The target was a putative uroporphyrin-III C-methyltransferase from Pseudomonadota.

Target sequence: MAPIALQRVYDVRAPFSPHTFLTDRLWPRGIAKARLEGVSWLKEVAPSTALRQAFHHAQLDWPAFVARYRDELAVNPRAWLPLVLLLRQGESLTLLYGSRDSQCNQAVALRDWLLEQLSAGE

Starting nanobody binder, numbered sequentially along the chain: EVQLVESGGGVVQPGGSLRLSCAASGFNFEEFLTAWYRQAAGIERELIASIFNPGLIVYVDSVKGRFTISRDNSENTMYLQMNSLRAEDTGLYYCARQPLGDRAKDYWGQGTLVTVSS

Here is the predicted structure of the unmutated complex.
């Protein structure tokens, strides 16, 4: 059973489980807030503006983006520790993302990070 | 710009109750992950409870069933209702807005002291 699911925000609609999180720093263009009722907007865990812009403008490839995003997560555990706590308690998470790239987006990197933290403890 | 002010701490006997408040300015609680932390003497701050939205709240096991986190968005205030207090709950309690993936700013209040003693 996969404890963390990834879904593109444009491909889903209410109702949402209570463990559904929007992981973009910016609200998805064209999505009314009412459409995501029940989703927790966890912009605190998103890549910094500078990092997102560098990746968006192709100044970083995917591996370099992932490495820098992991550095940002490492110094900001307060943003993601409650997610790890939910996973330890046996809950599943759904992470929503806005990018059209289903393989190279911040939610992919965040899922991998959370699973690593889950197996490493706190 | 961003400020968090805790209040409601005090001295209570074991088994007693306290309600802590956190008034926020410069941001709306409903837009952010926010939490209560506590710090006992000589120990790092530890997470007590987080609130993502009214339908999703997370507690650490040591307070589950005794503490309740909530928000009043109209007053931009977060609360921690603490029941069945124990000596080990003694400490300085902080409210926090989780940092936005930005290394430059932590947003904590100054803390409010809770002492549980006979």
């Amino acid at each position: 059973m996969a404890p963390i699911a990834l879904q593109r925000v444009y491909d889903v609609r209410a109702p949402f489980s209570p463990h559904t999180f929007l992981t973009d720093r910016l609200w998805p263009r064209g999505i009314a807030k009412a459409r995501l009722e029940g989703v927790s907007w966890l912009k605190e865990v998103a890549p910094s503006t500078a990092l997102r812009q560098a990746f968006h403008h192709a100044q970083l490839d995917w591996p370099a983006f992932v490495a820098r995003y992991r550095d940002e997560l490492a110094v900001n555990p307060r943003a993601w520790l409650p997610l790890v706590l939910l996973l330890r308690q046996g809950e599943s998470l759904t992470l929503l993302y806005g990018s059209r790239d289903s393989q190279c987006n911040q939610a992919v990197a965040l899922r991998d990070w959370l699973l690593e933290q889950l197996s490493a403890g706190e | 710009e961003v400020q968090l002010v805790e209040s409601g701490g005090g001295v209570v006997q074991p088994g007693g109750s306290l309600r802590l408040s956190c008034a926020a300015s410069g941001f709306n609680f409903e837009e952010f992950l926010t939490a209560w932390y506590r710090q006992a003497a000589g120990i790092e701050r530890e997470l007590i409870a987080s609130i993502f939205n009214p339908g999703l709240i997370v507690y650490v096991d040591s307070v589950k069933g005794r503490f309740t986190i909530s928000r009043d968005n109209s007053e931009n205030t977060m609360y921690l209702q603490m029941n069945s207090l124990r000596a080990e709950d003694t400490g300085l309690y902080y409210c926090a807005r989780q940092p936005l993936g930005d290394r430059a700013k932590d947003y904590w209040g100054q803390g409010t002291l809770v002492t549980v003693s006979s």

None of these binders was made or assayed, and all structures and effects on binding are computed predictions.

## Candidate 1: F52V

The substitution F52V shortened a CDR2 side chain that lay against target residues F21, L42, P82 and L83. Predicted binding was reduced, and the starting design remained the parent sequence. The variant could not be placed reliably on the target, but valine was probably too small to cover this hydrophobic patch.

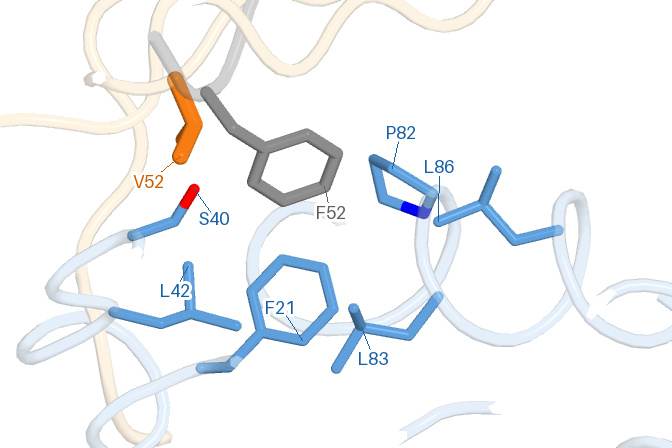
F52V overlaid on the earlier pose, with the old side chain gray, the new one orange and target residues, including F21, L42 and P82, blue. In every panel, a dashed line is a polar contact in that particular model; the text follows the consensus of the predictions, so the two can differ.

## Candidate 2: V58L

In CDR2, V58L lengthened a valine that rested on the target's helical residues L85 and L86. The substitution was expected to reduce affinity and was not kept. No dependable complex emerged to explain why so conservative a change was unfavorable.

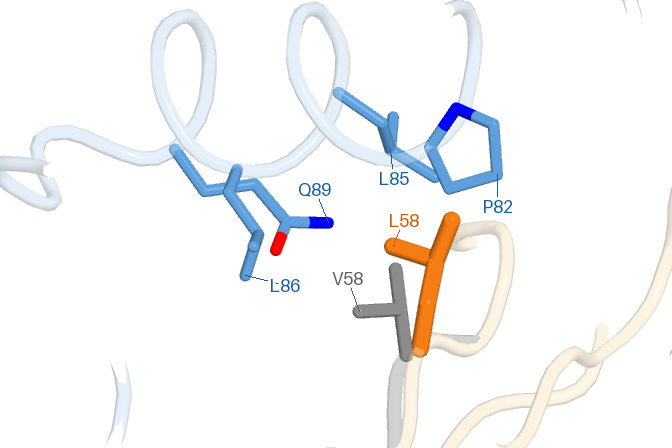
V58L overlaid on the earlier pose, near target P82, L85, L86 and Q89.

## Candidate 3: P54G

P54G replaced a CDR2 proline that had no consistent contact with the target. Predicted binding was greatly improved, and this candidate became the parent sequence. G54 only grazed target S40, but binder E31 gained a backbone hydrogen bond to target K43, while binder L33 and F52 gained packing against target E44 and L86, respectively. Glycine's flexibility may have let the surrounding loops settle more closely.

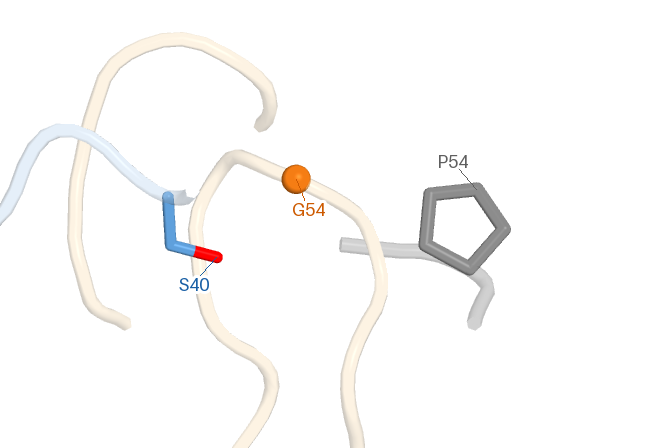
P54G beside target S40, with the old binder overlaid on the new pose.

## Candidate 4: P99N

The CDR3 proline altered by P99N had leaned on target R78. A large reduction in affinity was predicted, so the proline stayed. The binder adopted a different pose, in which N99 merely brushed target R88. The rigid ring may have held CDR3 in a shape suited to the original site.

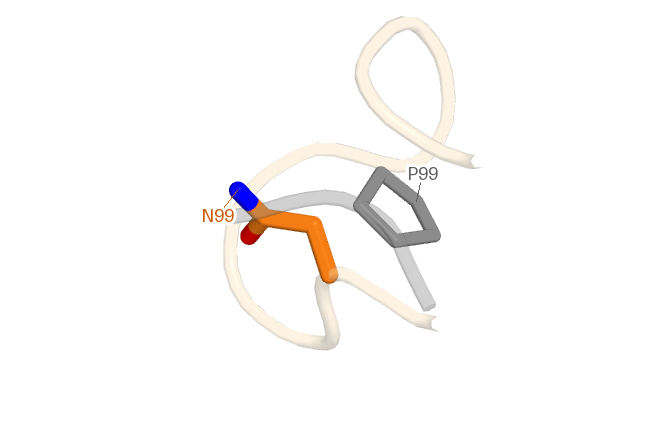
P99N, with the old binder overlaid on the new pose.

## Candidate 5: F32D and D102S

F32D changed a CDR1 residue lying against target K43, and D102S a CDR3 residue touching target S48. Together they reduced predicted binding, and neither was retained. D32 formed a salt bridge with target K43 but sat near the like-charged E44, while S102 scarcely reached target V75. Binder Q98 gained contacts as F52, N53 and V58 lost some. Repulsion may have offset the salt bridge, although neither substitution was assessed alone.

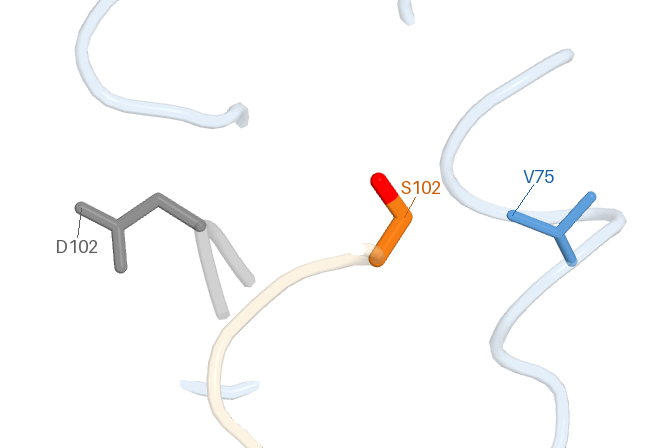
D102S near target V75, with the old binder overlaid on the new pose.

## Candidate 6: F52D

F52D put an acid in place of the ring that now contacted target F21, S40, L42, P82, L83 and L86. This was expected to reduce affinity sharply, and F52 was kept. No reliable pose was obtained, but burying a charge among largely nonpolar residues would probably be costly.

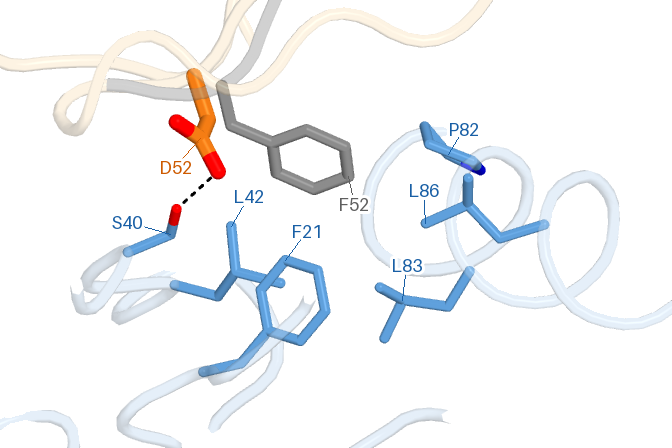
F52D with target F21, S40, L42, P82, L83 and L86.

## Candidate 7: V58M and Q98W

V58M and Q98W enlarged a CDR2 residue touching target P82, L85 and L86 and a CDR3 residue touching target R78. Predicted binding fell steeply, leaving the parent sequence as it was. The binding arrangement was uncertain, and either bulkier side chain might have crowded the interface.

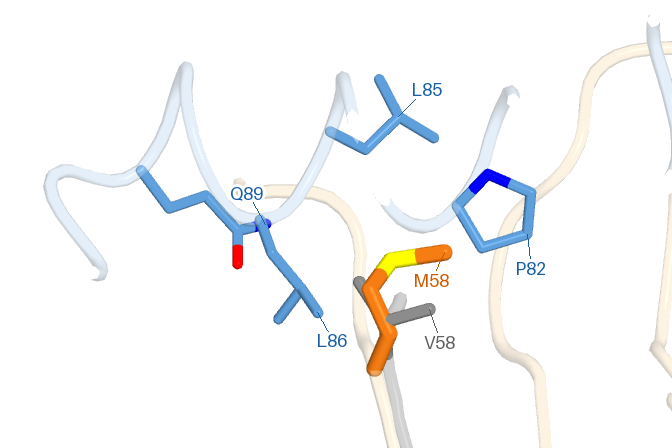
V58M with target P82, L85, L86 and Q89.

## Candidate 8: G101D and R103P

G101D and R103P both lay in CDR3, where G101 shared a backbone-to-backbone hydrogen bond with target E44 and R103 had no persistent partner. The pair was expected to enhance affinity and entered the parent sequence. D101 made no stable contact, but P103 settled against target V75 and N76. Binder Q98 also gained packing with target E44, and binder L100 a backbone hydrogen bond to target R25. Proline may have steadied the loop, though the benefit could not be assigned to either substitution.

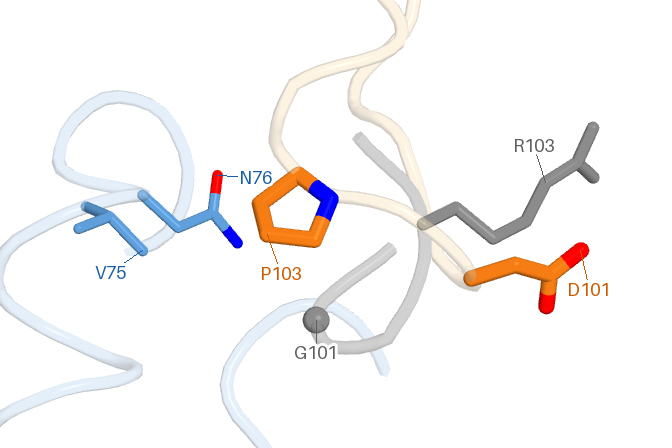
G101D and R103P with target V75 and N76, the old binder overlaid on the new pose.

## Candidate 9: A104G

A104G removed the methyl group of a CDR3 residue with no lasting target contact. Predicted binding was essentially unchanged, and alanine was retained. G104 likewise found no partner, and although binder L100 lost its hydrogen bond to target R25, the methyl group seemed to matter little.

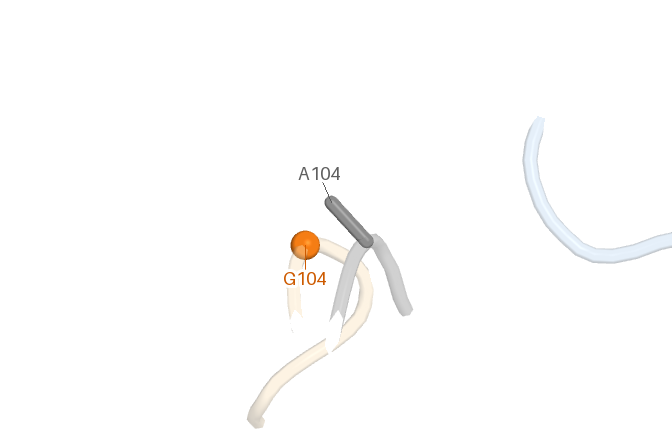
A104G, with no target residue close enough to be drawn.

## Candidate 10: L56I and Y59N

L56I and Y59N altered CDR2, where L56 lay against target H19 and F21 and the Y59 backbone hydrogen-bonded to target Q89. Expected affinity declined, and both were discarded. The new residues preserved those contacts, and binder G54 added a backbone hydrogen bond to target S40, so the contacts did not explain the decline.

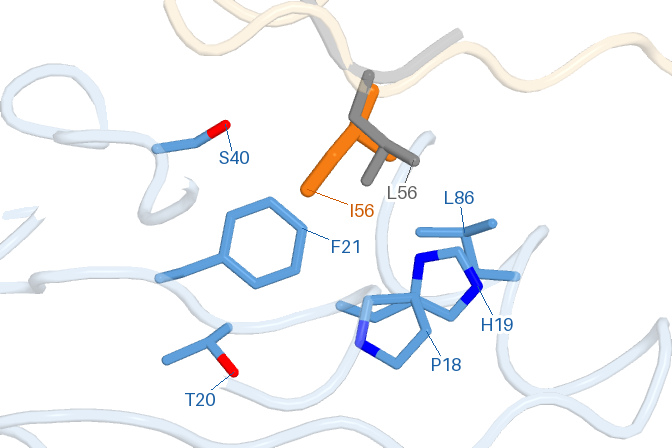
L56I among target residues including H19, F21 and S40.

## Candidate 11: L33N

In CDR1, L33N replaced a leucine that contacted target L42, E44, A79 and P82 and bonded to E44 through its backbone. Little change in affinity was predicted, and the substitution was not adopted. N33 hydrogen-bonded to the target's W41 backbone and to E44, which it also lay against. Binder Q98 gained a hydrogen bond to the target R78 backbone, while binder E31, S50 and F52 lost contacts. New polar interactions apparently balanced the losses.

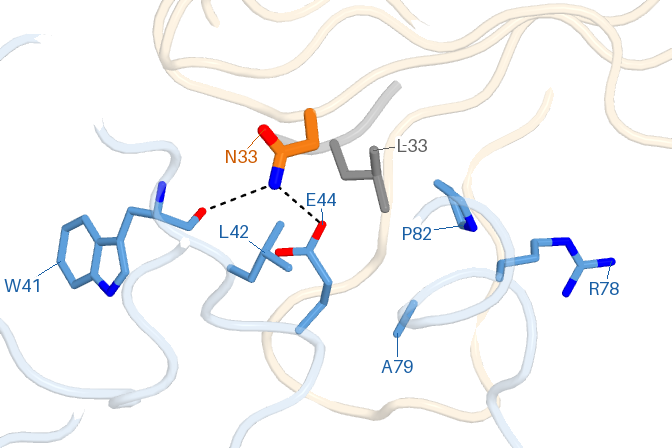
L33N among target residues including W41, L42 and E44.

## Candidate 12: L33N and F52T

L33N was next paired with F52T, replacing two side chains that shared target L42 and P82, with F52 also reaching target F21, L83 and L86. Predicted binding was strongly reduced, and the parent sequence stood. N33 behaved as before, whereas T52 touched and hydrogen-bonded to target S40 instead of covering the hydrophobic patch. Because L33N alone was neutral, losing the aromatic ring was the likely cause.

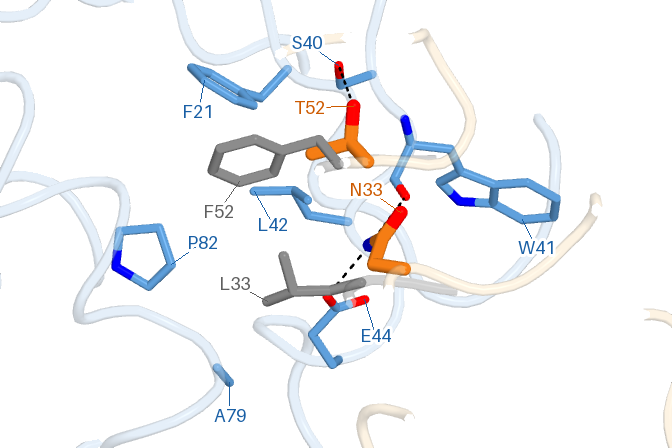
L33N and F52T with target residues including F21, S40, W41 and E44.

## Candidate 13: N53L and P103Y

N53L replaced a CDR2 residue that touched target W41 and hydrogen-bonded to its backbone, while P103Y replaced the proline beside target V75 and N76. The pair was expected to reduce affinity substantially and was dropped. L53 still touched target W41 but could not form the bond, and Y103 kept proline's partners while adding target E72. Binder D101 gained a hydrogen bond to target T49, but binder V58 and L100 lost contacts. Lost hydrogen bonding, a looser CDR3 or both may have been responsible.

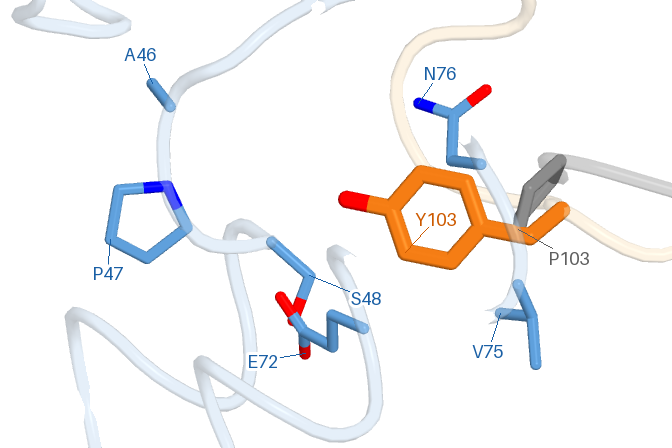
P103Y among target residues including E72, V75 and N76.

## Candidate 14: Q98P and P99D

Q98P and P99D changed adjacent CDR3 residues, the first resting on target E44 and R78, the second skimming those residues and N76. Predicted binding was much reduced, and the pair was not kept. The pose shifted, leaving both new residues only grazing target R78. Despite new contacts through binder K64 and L100, CDR1 lost interactions with target L42, K43 and E44. As with P99N, removing P99 may have disturbed the loop.

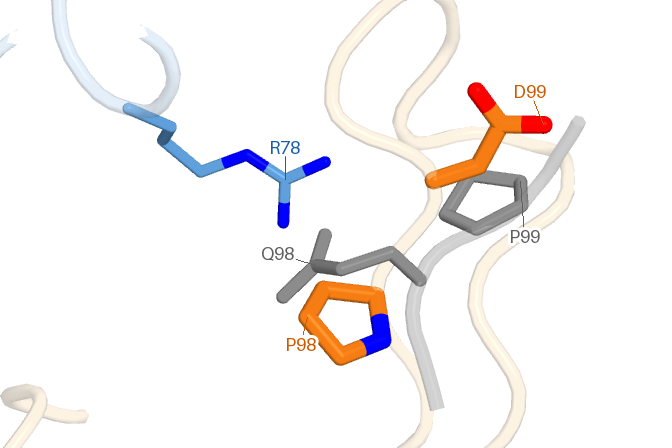
Q98P and P99D near target R78, with the old binder overlaid on the new pose.

## Candidate 15: F52P and L56R

F52P replaced the ring covering target F21, L42, P82, L83 and L86, and L56R the leucine against target H19 and F21. Expected affinity dropped markedly, and neither was carried forward. No trustworthy pose resulted. Removing the aromatic ring and bringing a charge toward the same nonpolar surface could each have contributed.

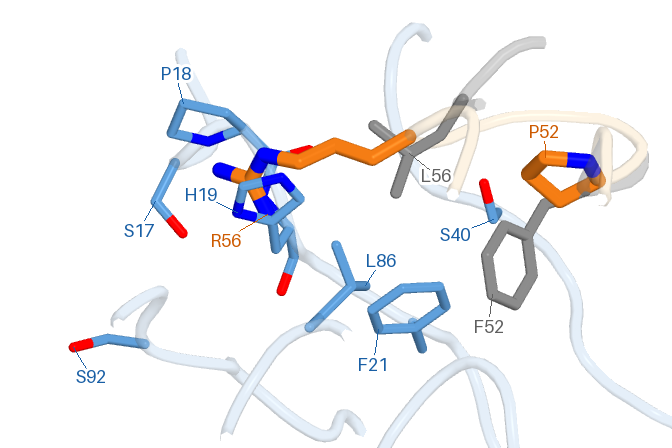
F52P and L56R overlaid on the earlier pose, near target residues including H19, F21 and L86.

## Candidate 16: Q98P

Q98P alone replaced the glutamine lying against target E44 and R78. Predicted binding was improved, and the substitution joined the parent sequence. P98 kept both partners and added target A79. Binder F32 gained contact with target E44 as binder L33 lost its packing there, while binder R97 and P99 engaged target R78 and N76, respectively. Consecutive prolines probably stiffened CDR3 favorably, which pointed to P99D as the liability in candidate 14.

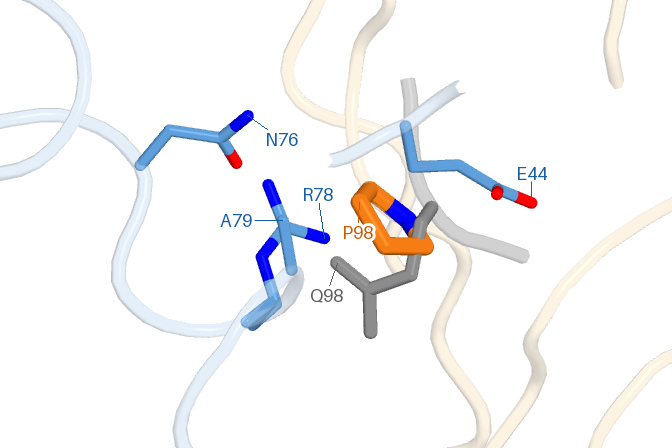
Q98P with target E44, N76, R78 and A79.

## Candidate 17: S50W and L56Q

Within CDR2, S50W enlarged a residue touching target P82, and L56Q placed a polar group where leucine met target H19 and F21. A large loss of affinity was predicted, so both were set aside. W50 reached target P82 and L85, but binder L33 lost contact with P82, and Q56 only brushed target P18, H19 and S40. Crowding by tryptophan or poorer coverage of target F21 could explain the result.

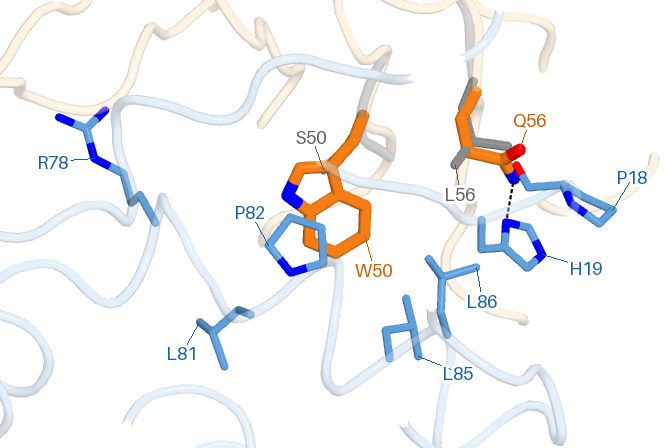
L56Q and S50W with target residues including H19, P82 and L85.

## Candidate 18: V58A and P98Q

V58A trimmed the valine against target L85 and L86, while P98Q restored glutamine where proline contacted target E44, R78 and A79. Predicted binding was greatly reduced, and the parent sequence was retained. A58 still touched both leucines, and Q98 exchanged the target A79 contact for a hydrogen bond to the R78 backbone. Binder L47 and N53 gained contacts, but binder E31 and F32 lost their hold on target K43, and F32 on E44. Reversing Q98P probably contributed, while the effect of V58A was not isolated.

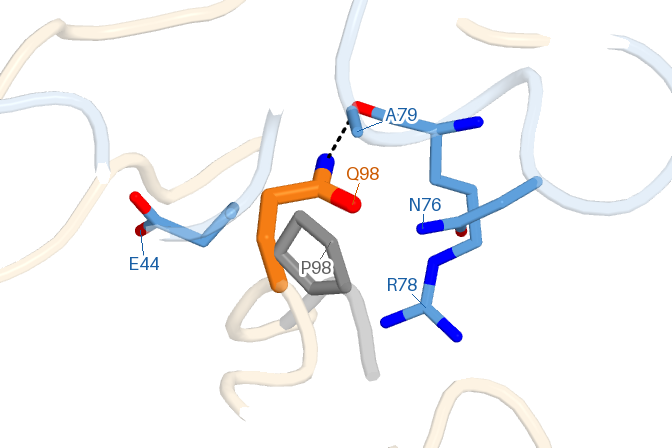
P98Q with target E44, N76, R78 and A79.

## The resulting design

The best design carried P54G, Q98P, G101D and R103P, and its predicted binding was greatly improved over the start.

Final sequence: EVQLVESGGGVVQPGGSLRLSCAASGFNFEEFLTAWYRQAAGIERELIASIFNGGLIVYVDSVKGRFTISRDNSENTMYLQMNSLRAEDTGLYYCARPPLDDPAKDYWGQGTLVTVSS

Its interface was modelled with confidence. Binder D101, which had lacked a steady partner when introduced, here formed a salt bridge with target R25 and hydrogen bonds with target T49.

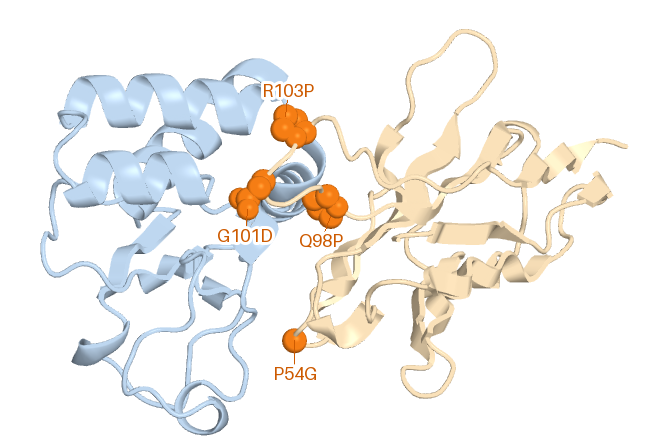
The final complex, with the target pale blue, the binder pale orange and side chains that differ from the start as orange spheres.

## What the target favored

The predictions favored hydrophobic CDR2 side chains: aromatic F52 over target F21, L42, P82, L83 and L86, leucine at binder position 56 against target H19 and F21, and compact valine at 58 against target L85 and L86. Hydrogen bonds surrounded this patch, linking binder E31, L33, N53 and Y59 to target K43, E44, W41 and Q89, respectively, while framework Y37 and W108 lay against target R78. Binder position 33 tolerated leucine or asparagine, and position 104 alanine or glycine.

Loop shape also appeared important. The models preferred flexible glycine at binder position 54 and prolines at 98 and 99, together with the D101 and P103 pair, in a CDR3 lying along target E44 and V75 to A79. They argued against small or polar replacements for binder F52, enlarging V58 and removing P99. Bulk at binder position 50, an acid at 32, leucine at 53 and polar or charged residues at 56 were also disfavored, though only in combination with other substitutions.